# Mutation by Mutation: A Minibinder on a YbaK-Domain Protein

The target is the YbaK/aminoacyl-tRNA synthetase-associated domain-containing protein from Candidatus Pacearchaeota.

Target sequence: MSTQKIKDLKLEDYLNKHKISYTLYNHPAVFTVAESDKITKHIPGLRIKNLFLKSDSGKYYLVCLNGHKRLDLKLLKSKLNEKKIHFASPEELKEELNLTPGSVSMLGMINSIKTHLIVDEEVWSSKLIGLHPNINTATLTLENSQLKKFCKSLDKSFEVINLE

Starting minibinder sequence: MIFELDLKFDDKEDFKDFLFEEFIAAGLKLFKIFFNGIKKLKDVDIKQYKKLTKFLIEAIEEYLEMIKDKNSELYKETKKAKEEVEKELKKL

Predicted complex (target, then binder):
């Protein structure tokens, strides 16, 4: 149950238009374990990590996985049938998703030109997830049904992959 | 959501991949946390301190090459971060 509105008005309008329910928690920016232990300790849900990647074939991927895991790039490129995948430039991130480093979120897919969303199976099957609403001074939580509603609203490009 | 540095890195590519995940995900403010963690090695394991500091410099250089707008604030801040790390290494 949100008591405050999302600062990103386009995102707020998108979620309302698609009837996607969420809970919003505002907080100071969180960069360290100590800050997290103090500031966001009360916020439930699986924290996810969002990585913006580019393949040698020129495709863009936004990969969402458990925030405490490292991405296995060898496994990912095999699953996507890509020869090489690397991190995309900050300019490409801004152009594709209207985001800057430090604020990357799957919710930036509302701005996507040609980016494919890759959701790890652990995230896809989680009861509740927590992610930034395109800024790092808030956490938005989504129940599983709402996560799935969001992904389906993107119409074109998401895929669930087992990255374990 | 833990941003603590794992000081067990022995492989340059593993360390670089870790840093790129963290820089892309959390932004440059995490850089100070990483370097402060590496600096704790200075009095404990000077060889590992030098090694990880050099890996950090190389990772930052690679990130600088990715940034297209060399006049952007991001580029300027990243270049300043590299210079700070280089300065600390020279004190040895």
């Amino acid at each position: 149950m949100s008591t405050q509105k999302i600062k990103d008005l386009k995102l707020e309008d998108y979620l309302n238009k698609h009837k996607i329910s969420y809970t919003l928690y505002n907080h100071p920016a969180v960069f360290t374990v100590a800050e997290s232990d103090k500031i966001t300790k009360h916020i439930p849900g699986l924290r996810i990590k969002n990585l913006f990647l580019k393949s040698d074939s020129g495709k863009y991927y936004l990969v969402c996985l458990n925030g405490h895991k490292r991405l296995d790039l060898k496994l990912l490129k095999s699953k996507l049938n890509e020869k090489k995948i690397h991190f995309a430039s900050p300019e490409e991130l801004k152009e594709e998703l209207n985001l800057t480093p430090g604020s990357v979120s799957m919710l930036g897919m509302i701005n996507s030109i040609k980016t494919h969303l890759i959701v790890d199976e652990e995230v896809w099957s989680s009861k509740l997830i927590g992610l930034h609403p395109n800024i790092n001074t808030a956490t938005l939580t989504l129940e599983n049904s709402q996560l799935k509603k969001f992904c389906k609203s993107l119409d074109k490009s998401f895929e669930v992959i087992n990255l374990e | 959501m833990i941003f603590e540095l794992d000081l067990k890195f022995d492989d340059k590519e593993d360390f670089k991949d870790f840093l790129f995940e963290e820089f892309i995900a959390a932004g440059l403010k995490l850089f100070k946390i990483f370097f402060n963690g590496i600096k704790k090695l200075k009095d404990v394991d000077i060889k590992q301190y030098k090694k990880l500091t050099k890996f950090l410099i190389e990772a930052i250089e690679e990130y600088l090459e990715m940034i297209k707008d060399k006049n952007s604030e991001l580029y300027k801040e990243t270049k300043k971060a590299k210079e700070e790390v280089e300065k600390e290494l020279k004190k040895l």

Every structure and every ranking below is a model's prediction of how the two proteins meet; none of it was measured in a laboratory.

## Position 24 on helix 1

The first variant carries one mutation, I24M. In the starting design, binder I24 sits on helix 1, where its side chain rests against the target's F87 and its backbone hydrogen-bonds with the backbone of target G102. The variant ranks higher and becomes the working design. M24 keeps both contacts and adds the target's L51 and V104. Methionine is longer and more flexible than isoleucine, which probably helps it reach more of this nonpolar surface. Nearby, binder F23 now leans on target P101, and A26 forms a backbone hydrogen bond with target F31.

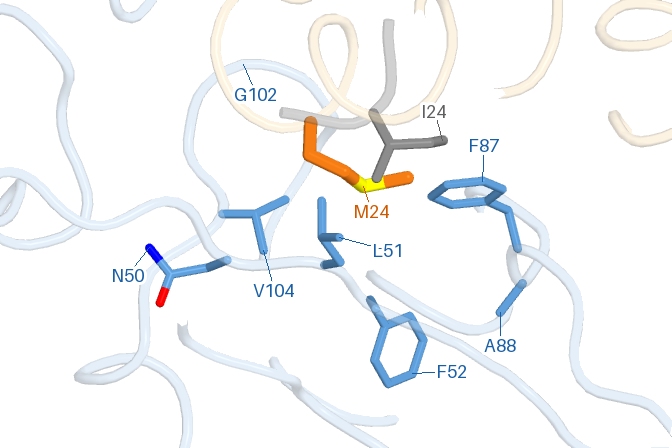
Close-up of I24M, with the old side chain gray, the new one orange and the target's residues, among them L51, F87 and V104, blue. Only one of the repeated predictions is pictured each time, with dashes for its possible hydrogen bonds; the discussion ignores those that don't recur across predictions.

The next variant tests M24F at the same position. The methionine it replaces touches target L51, F87 and V104 and holds the backbone hydrogen bond with G102. This variant ranks lower, so M24 stays. F24 still meets F87 and V104 and picks up target F52 and L93, but contact with L51 and the backbone hydrogen bond are gone. A likely reason is that the bulky, rigid aromatic ring fits less well here than a flexible chain.

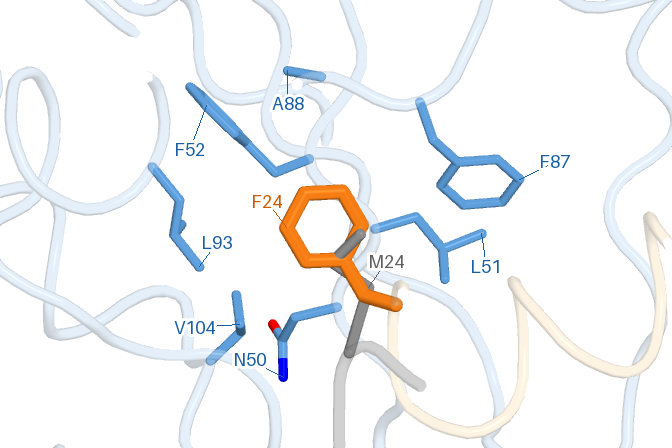
Close-up of M24F beside the target's L51, F52, F87, L93 and V104.

## The N-terminus and the two helices

Three mutations come together next: M1S, F23M and K29E. Before the change, M1 in the N-terminal loop only grazes target A34, F23 on helix 1 rests on target P101, and K29 on helix 2 lies against target F31. The combination is predicted to stabilize the complex, and it becomes the working design. S1 has no lasting contact, M23 gives up P101 for a backbone hydrogen bond with target G102, and E29 still lies against F31. Neighboring M24 also gains target N50 and a backbone hydrogen bond with S103. Since the three arrive as a set, the gain cannot be assigned to any one of them.

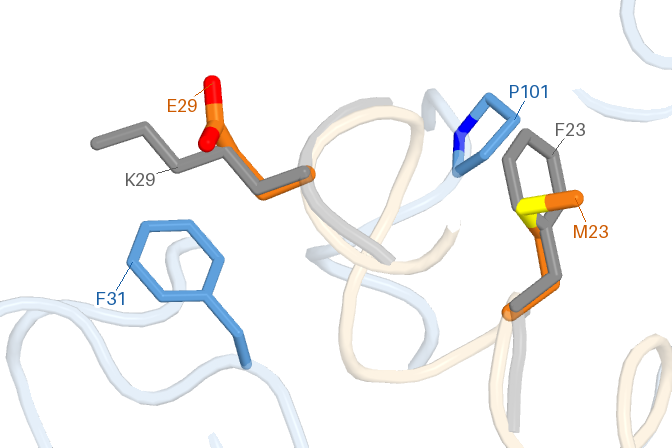
Close-up of F23M and K29E near the target's F31 and P101.

Another triple follows: F9Y, F18D and D69N. Binder F9, in a loop, has only slight contact with target R70; F18 on helix 1 lies against the same arginine; and D69, in the loop before helix 4, uses its backbone to hydrogen-bond with target E91. The variant ranks far lower and is set aside. D18 does form a salt bridge with R70, and N69 keeps the backbone hydrogen bond, but Y9 finds no stable partner. M23 and M24 lose their backbone hydrogen bonds with G102 and S103, and M24 also leaves N50. Trading a large nonpolar side chain for a charged one at position 18 may cost more than the new salt bridge returns, though the other two mutations cannot be excluded.

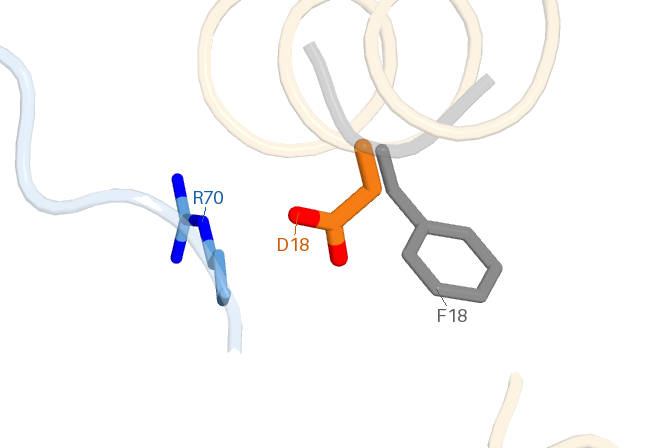
Close-up of F18D beside the target's R70.

The pair F3Y and K32R comes next. Neither F3, in the N-terminal loop, nor K32, on helix 2, has a lasting contact with the target. The ranking is essentially unchanged, and the working design stays as it is. Y3 now touches target A34, while R32 still touches nothing. Both swaps preserve the general character of the side chain, aromatic in one case and positive in the other, which may be why so little changes.

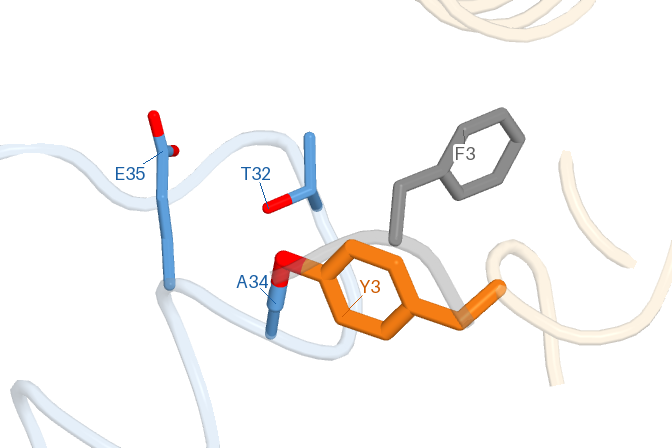
Close-up of F3Y near the target's T32, A34 and E35.

## Position 26 and its surroundings

A26E is now tried alone. The alanine sits on helix 1, its small side chain against target F31. The variant is predicted to destabilize the complex by a large margin and is not kept. E26 leaves F31 and makes only passing contact with target G102. E21 loses its salt bridge with R70, M23 loses its backbone hydrogen bond with G102, and M24 trades N50 for F52. Glutamate is much larger than alanine, so crowding is a plausible cause.

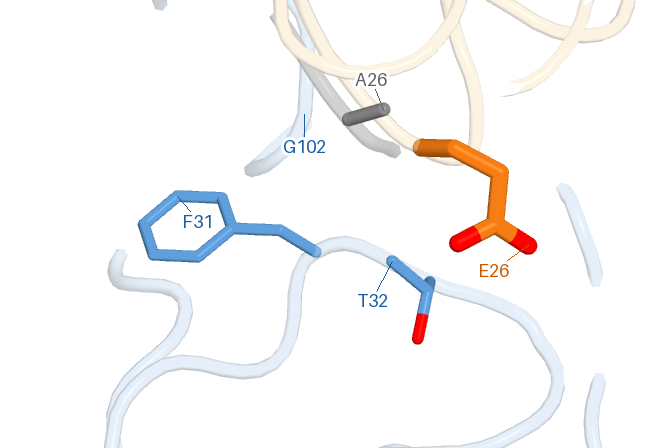
Close-up of A26E near the target's F31, T32 and G102.

The same mutation returns with a partner, as D17E and A26E. D17, also on helix 1, lightly touches target R70, L73 and F87, and A26 again starts against F31. The pair ranks far lower, and the working design holds. E17 keeps the same light contacts, and E26 now rests on target T32, but the salt bridge from E21 to R70, the backbone hydrogen bond from M23 to G102 and the contact between M24 and N50 all disappear. Since A26E alone already does this badly, D17E at least offers no rescue.

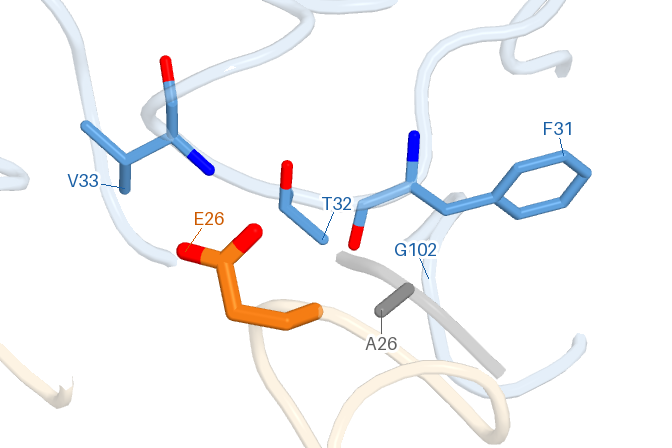
Close-up of A26E near the target's F31, T32, V33 and G102.

F3Y then appears by itself. F3 has no lasting contact with the target beforehand. The variant ranks level with the working design, which is retained. This time Y3 does not settle on A34 or on anything else, so the extra hydroxyl group seems to matter little at this position.

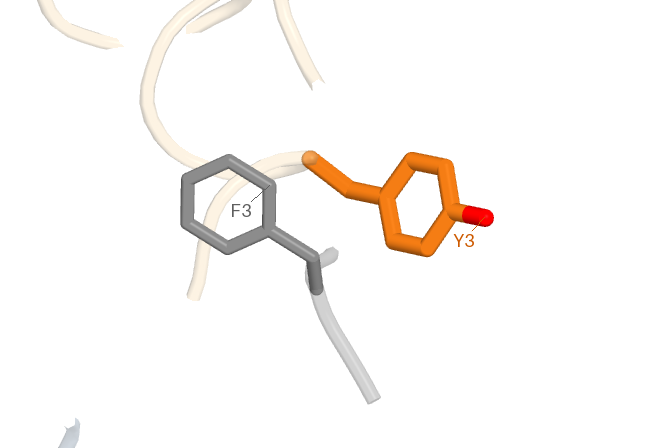
Close-up of F3Y, with the old binder laid onto the new pose and no target residue close enough to be drawn.

Position 26 is revisited in the pair E4N and A26E. E4, in the N-terminal loop, touches nothing on the target, and A26 lies against F31. The result is again a far lower ranking, and neither mutation is kept. N4 makes no contact, yet E26 looks well placed: it rests on F31 and T32, and its side chain hydrogen-bonds to the backbone of target T32 and V33. Meanwhile M23 and M24 lose their backbone hydrogen bonds with G102 and S103. The local contacts of E26 do not explain so large a drop.

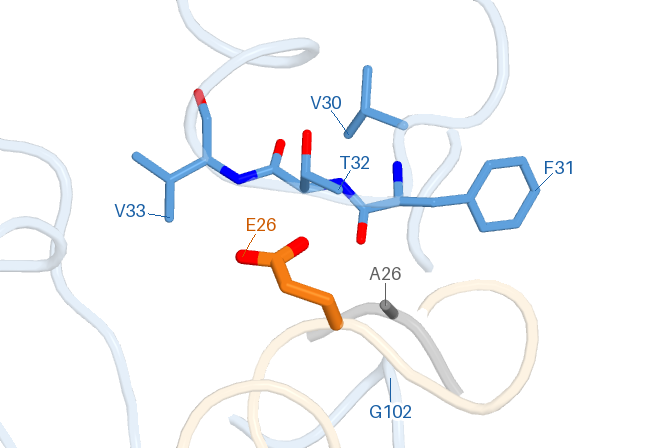
Close-up of A26E near the target's V30, F31, T32, V33 and G102.

## Charged contacts, the 68–69 loop and helix 4

The next variant combines E21D, K68P and L74F. E21, on helix 1, is a busy residue: it forms salt bridges with target K49 and R70, lies against L51, R70 and F87, and uses its side chain to hydrogen-bond to the backbone of L71. K68, in the loop before helix 4, contacts target E91, partly through a backbone hydrogen bond, and pairs with E92 in a salt bridge. L74, on helix 4, rests on target P90. The variant ranks far lower and is dropped. The model no longer places the binder with confidence, so no new contacts can be read. Aspartate keeps the charge of glutamate but is shorter, which may weaken its hold on several partners; even so, the three mutations cannot be separated.

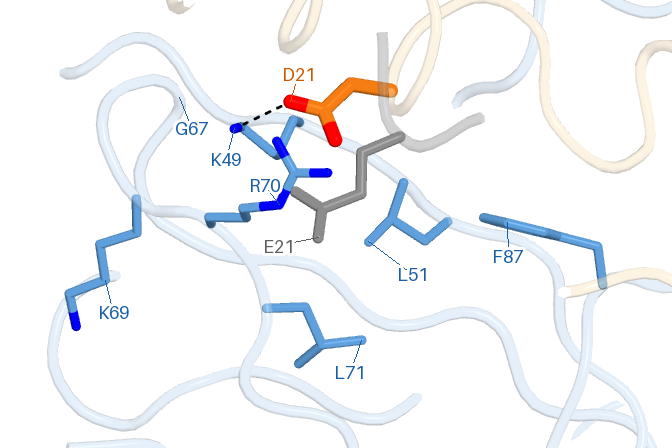
Close-up of E21D near the target's K49, L51, R70, L71 and F87.

F9Y, A25F and E29P are introduced together. F9 only grazes target R70, A25 on helix 1 skims several residues including F31 and G102, and E29 lies against F31. The variant ranks about the same, so the working design does not change. Y9 hydrogen-bonds to R70, and F25 covers F31, T32 and V33, while P29 touches nothing. Against those gains, D14 loses its salt bridge with R70, E22 loses one with K49, and M23 loses its backbone hydrogen bond with G102. New aromatic contact and lost charge pairing may roughly cancel.

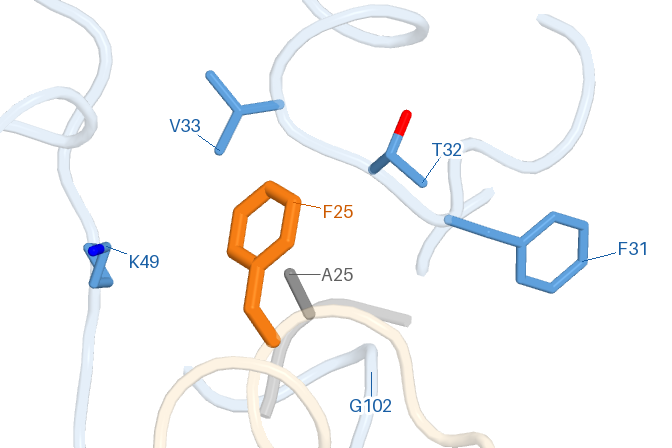
Close-up of A25F near the target's F31, T32, V33, K49 and G102.

M23F, a single mutation, restores the starting residue at position 23. M23 contributes a backbone hydrogen bond with target G102. The variant ranks lower, and M23 stays. F23 returns to P101, but that hydrogen bond is lost, and M24 gives up N50 and a backbone hydrogen bond with V104. The bulkier aromatic side chain may disturb how this stretch of helix 1 sits.

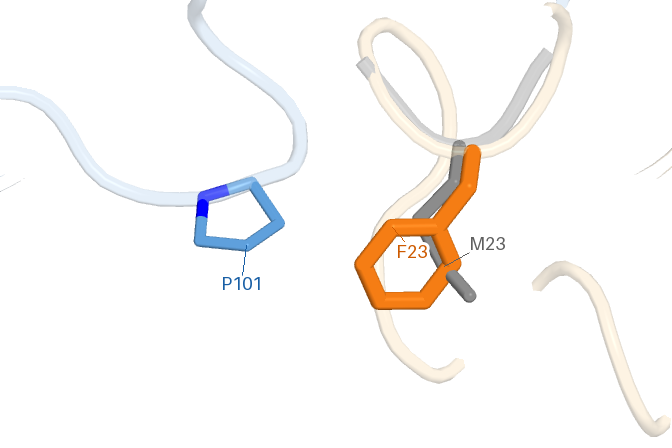
Close-up of M23F beside the target's P101.

## Where helix 1 and helix 2 approach F31

A26E is now paired with L30G. A26 lies against target F31, and L30, on helix 2, just brushes F31 and T32. The pair ranks higher and becomes the working design. E26 rests on T32, and its side chain hydrogen-bonds to the backbone of V33; G30 makes no contact. E21 gains K49 and L71 as packing partners but loses its salt bridge with R70, and M23 again lacks its backbone hydrogen bond with G102. Because A26E alone ranks far lower, L30G appears to make the difference, perhaps by clearing space for the larger side chain.

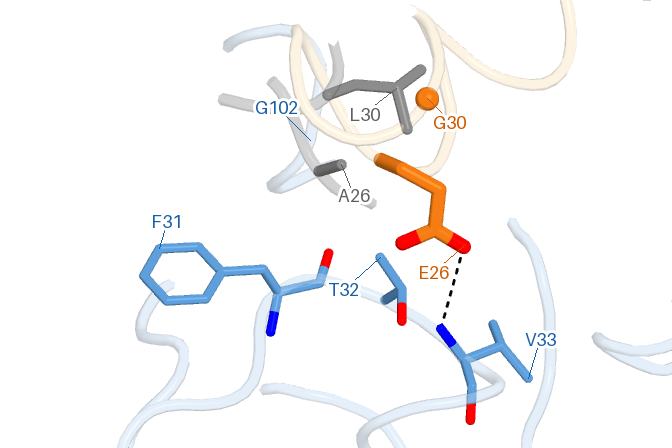
Close-up of A26E and L30G near the target's F31, T32, V33 and G102.

F20V, D69M and L74Q form the next set. F20, on helix 1, lies against target F87; D69 holds its backbone hydrogen bond with E91; and L74 rests on P90 and P101. The variant is predicted to destabilize the complex severely, and the working design stands. The binder again has no reliable placement, so its contacts cannot be compared. Losing nonpolar bulk at 20 and adding polarity at 74 would both be expected to weaken greasy contacts, but no single mutation can be blamed.

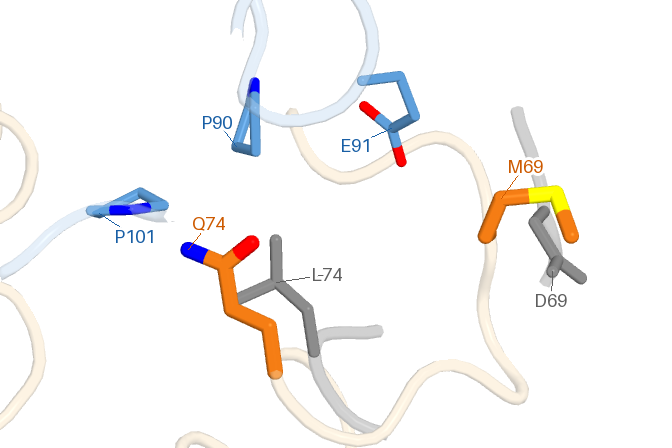
Close-up of L74Q and D69M near the target's P90, E91 and P101.

## The edge near K49, R70 and F31

E22D, E29R and I33V arrive together. E22 on helix 1 forms a salt bridge with target K49, while E29 and I33 on helix 2 lie against F31 and T32 respectively. The ranking barely moves, and the working design is kept. D22 pairs with R70 instead of K49, R29 still lies against F31, and V33 loses its contact. E21 regains a salt bridge with R70 just as D14 loses its own. The acidic side chains seem to exchange basic partners with little net effect.

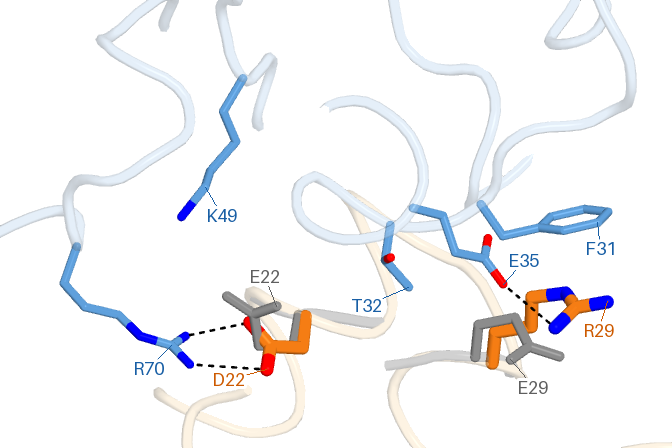
Close-up of E29R and E22D near the target's F31, T32, K49 and R70.

A25E, E26K and F34I follow. A25 rests on target K49; E26 lies on T32 and hydrogen-bonds through its side chain to the backbone of V33; F34, on helix 2, touches nothing. The variant ranks higher and becomes the working design. E25 adds a salt bridge with K49, K26 moves onto F31, and I34 remains without contact. Binder I33 also reaches F31, while E22 loses its salt bridge with K49. Negative charge opposite a lysine is a sensible source of the gain, but the three mutations are not tested apart.

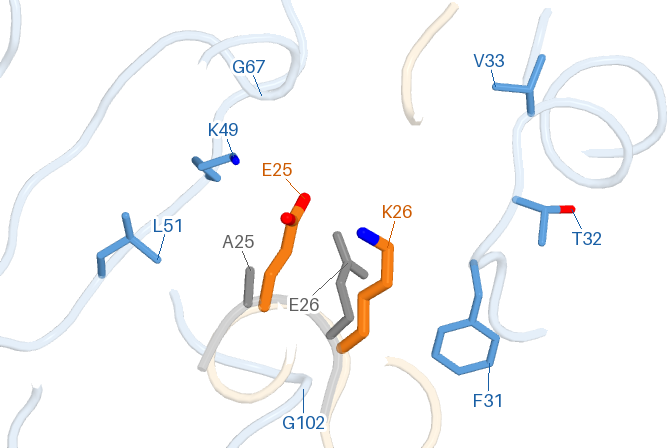
Close-up of A25E and E26K near the target's F31, T32, V33, K49 and G102.

I2V and F3L alter the N-terminal loop, where neither original residue has a lasting contact. The variant ranks about the same and is not carried forward. V2 touches target V33, and L3 touches nothing. One small nonpolar contact at this edge appears to add little.

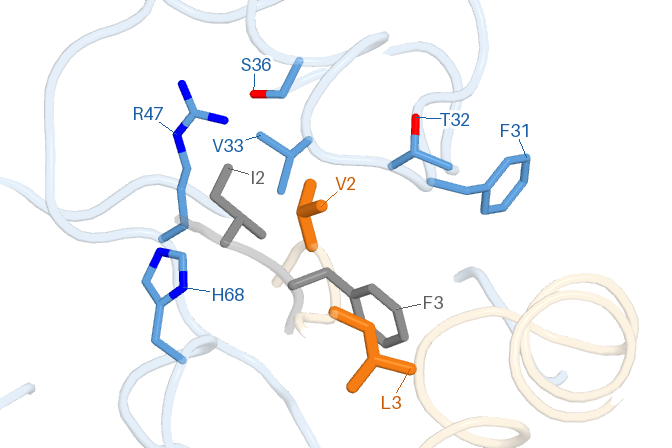
Close-up of I2V and F3L near the target's F31, T32 and V33.

The overall best is therefore the design that gained A25E, E26K and F34I on top of the earlier accepted mutations. It ranks far higher than the starting design, and its predicted interface is confident.

Final minibinder sequence: SIFELDLKFDDKEDFKDFLFEEMMEKGLEGFKIIFNGIKKLKDVDIKQYKKLTKFLIEAIEEYLEMIKDKNSELYKETKKAKEEVEKELKKL

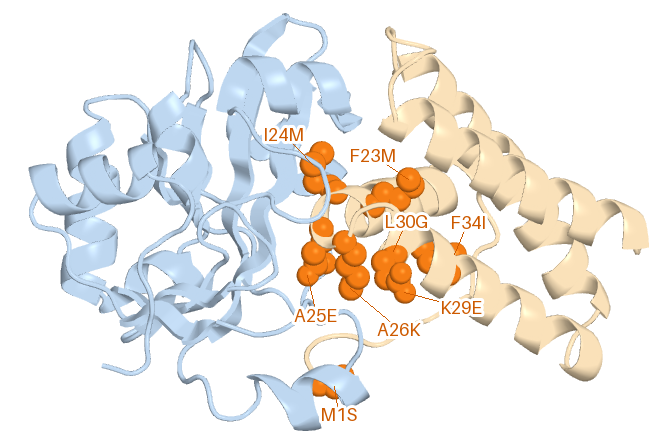
The whole final complex, with the target pale blue, the binder pale orange and the side chains that differ from the start shown as orange spheres.

## What this target wants from a binder

The predictions favor a helix 1 that presents flexible nonpolar side chains to the target's L51, F52 and V104. Position 24 gives the clearest lesson: methionine ranks above both isoleucine and phenylalanine in single-mutation comparisons. Methionine also ranks above phenylalanine at 23, so added aromatic bulk is best avoided at both positions.

Around this core, the target's K49 and R70 favor acidic partners. In the final design D14 pairs with R70, while E21 and E25 pair with K49. The value of each individual charge remains uncertain, because changes at 21, 22 and 25 were always made in company.

Position 26 depends on its surroundings. Glutamate there ranks far lower while L30 is present, but higher once L30 becomes glycine. Lysine also does well beside G30, though it arrives with two other mutations. The predictions favor judging 26 and 30 together.

Nonpolar side chains at 18, 20 and 74, facing R70, F87 and P90, look worth keeping, as does the 68–69 loop with its backbone hydrogen bonds to E91. Every set that disturbs these positions ranks far lower, but none isolates a culprit. Positions 2, 3, 29, 32 and 33 seem more forgiving in the changes tried, so they are less promising places to look for large predicted gains.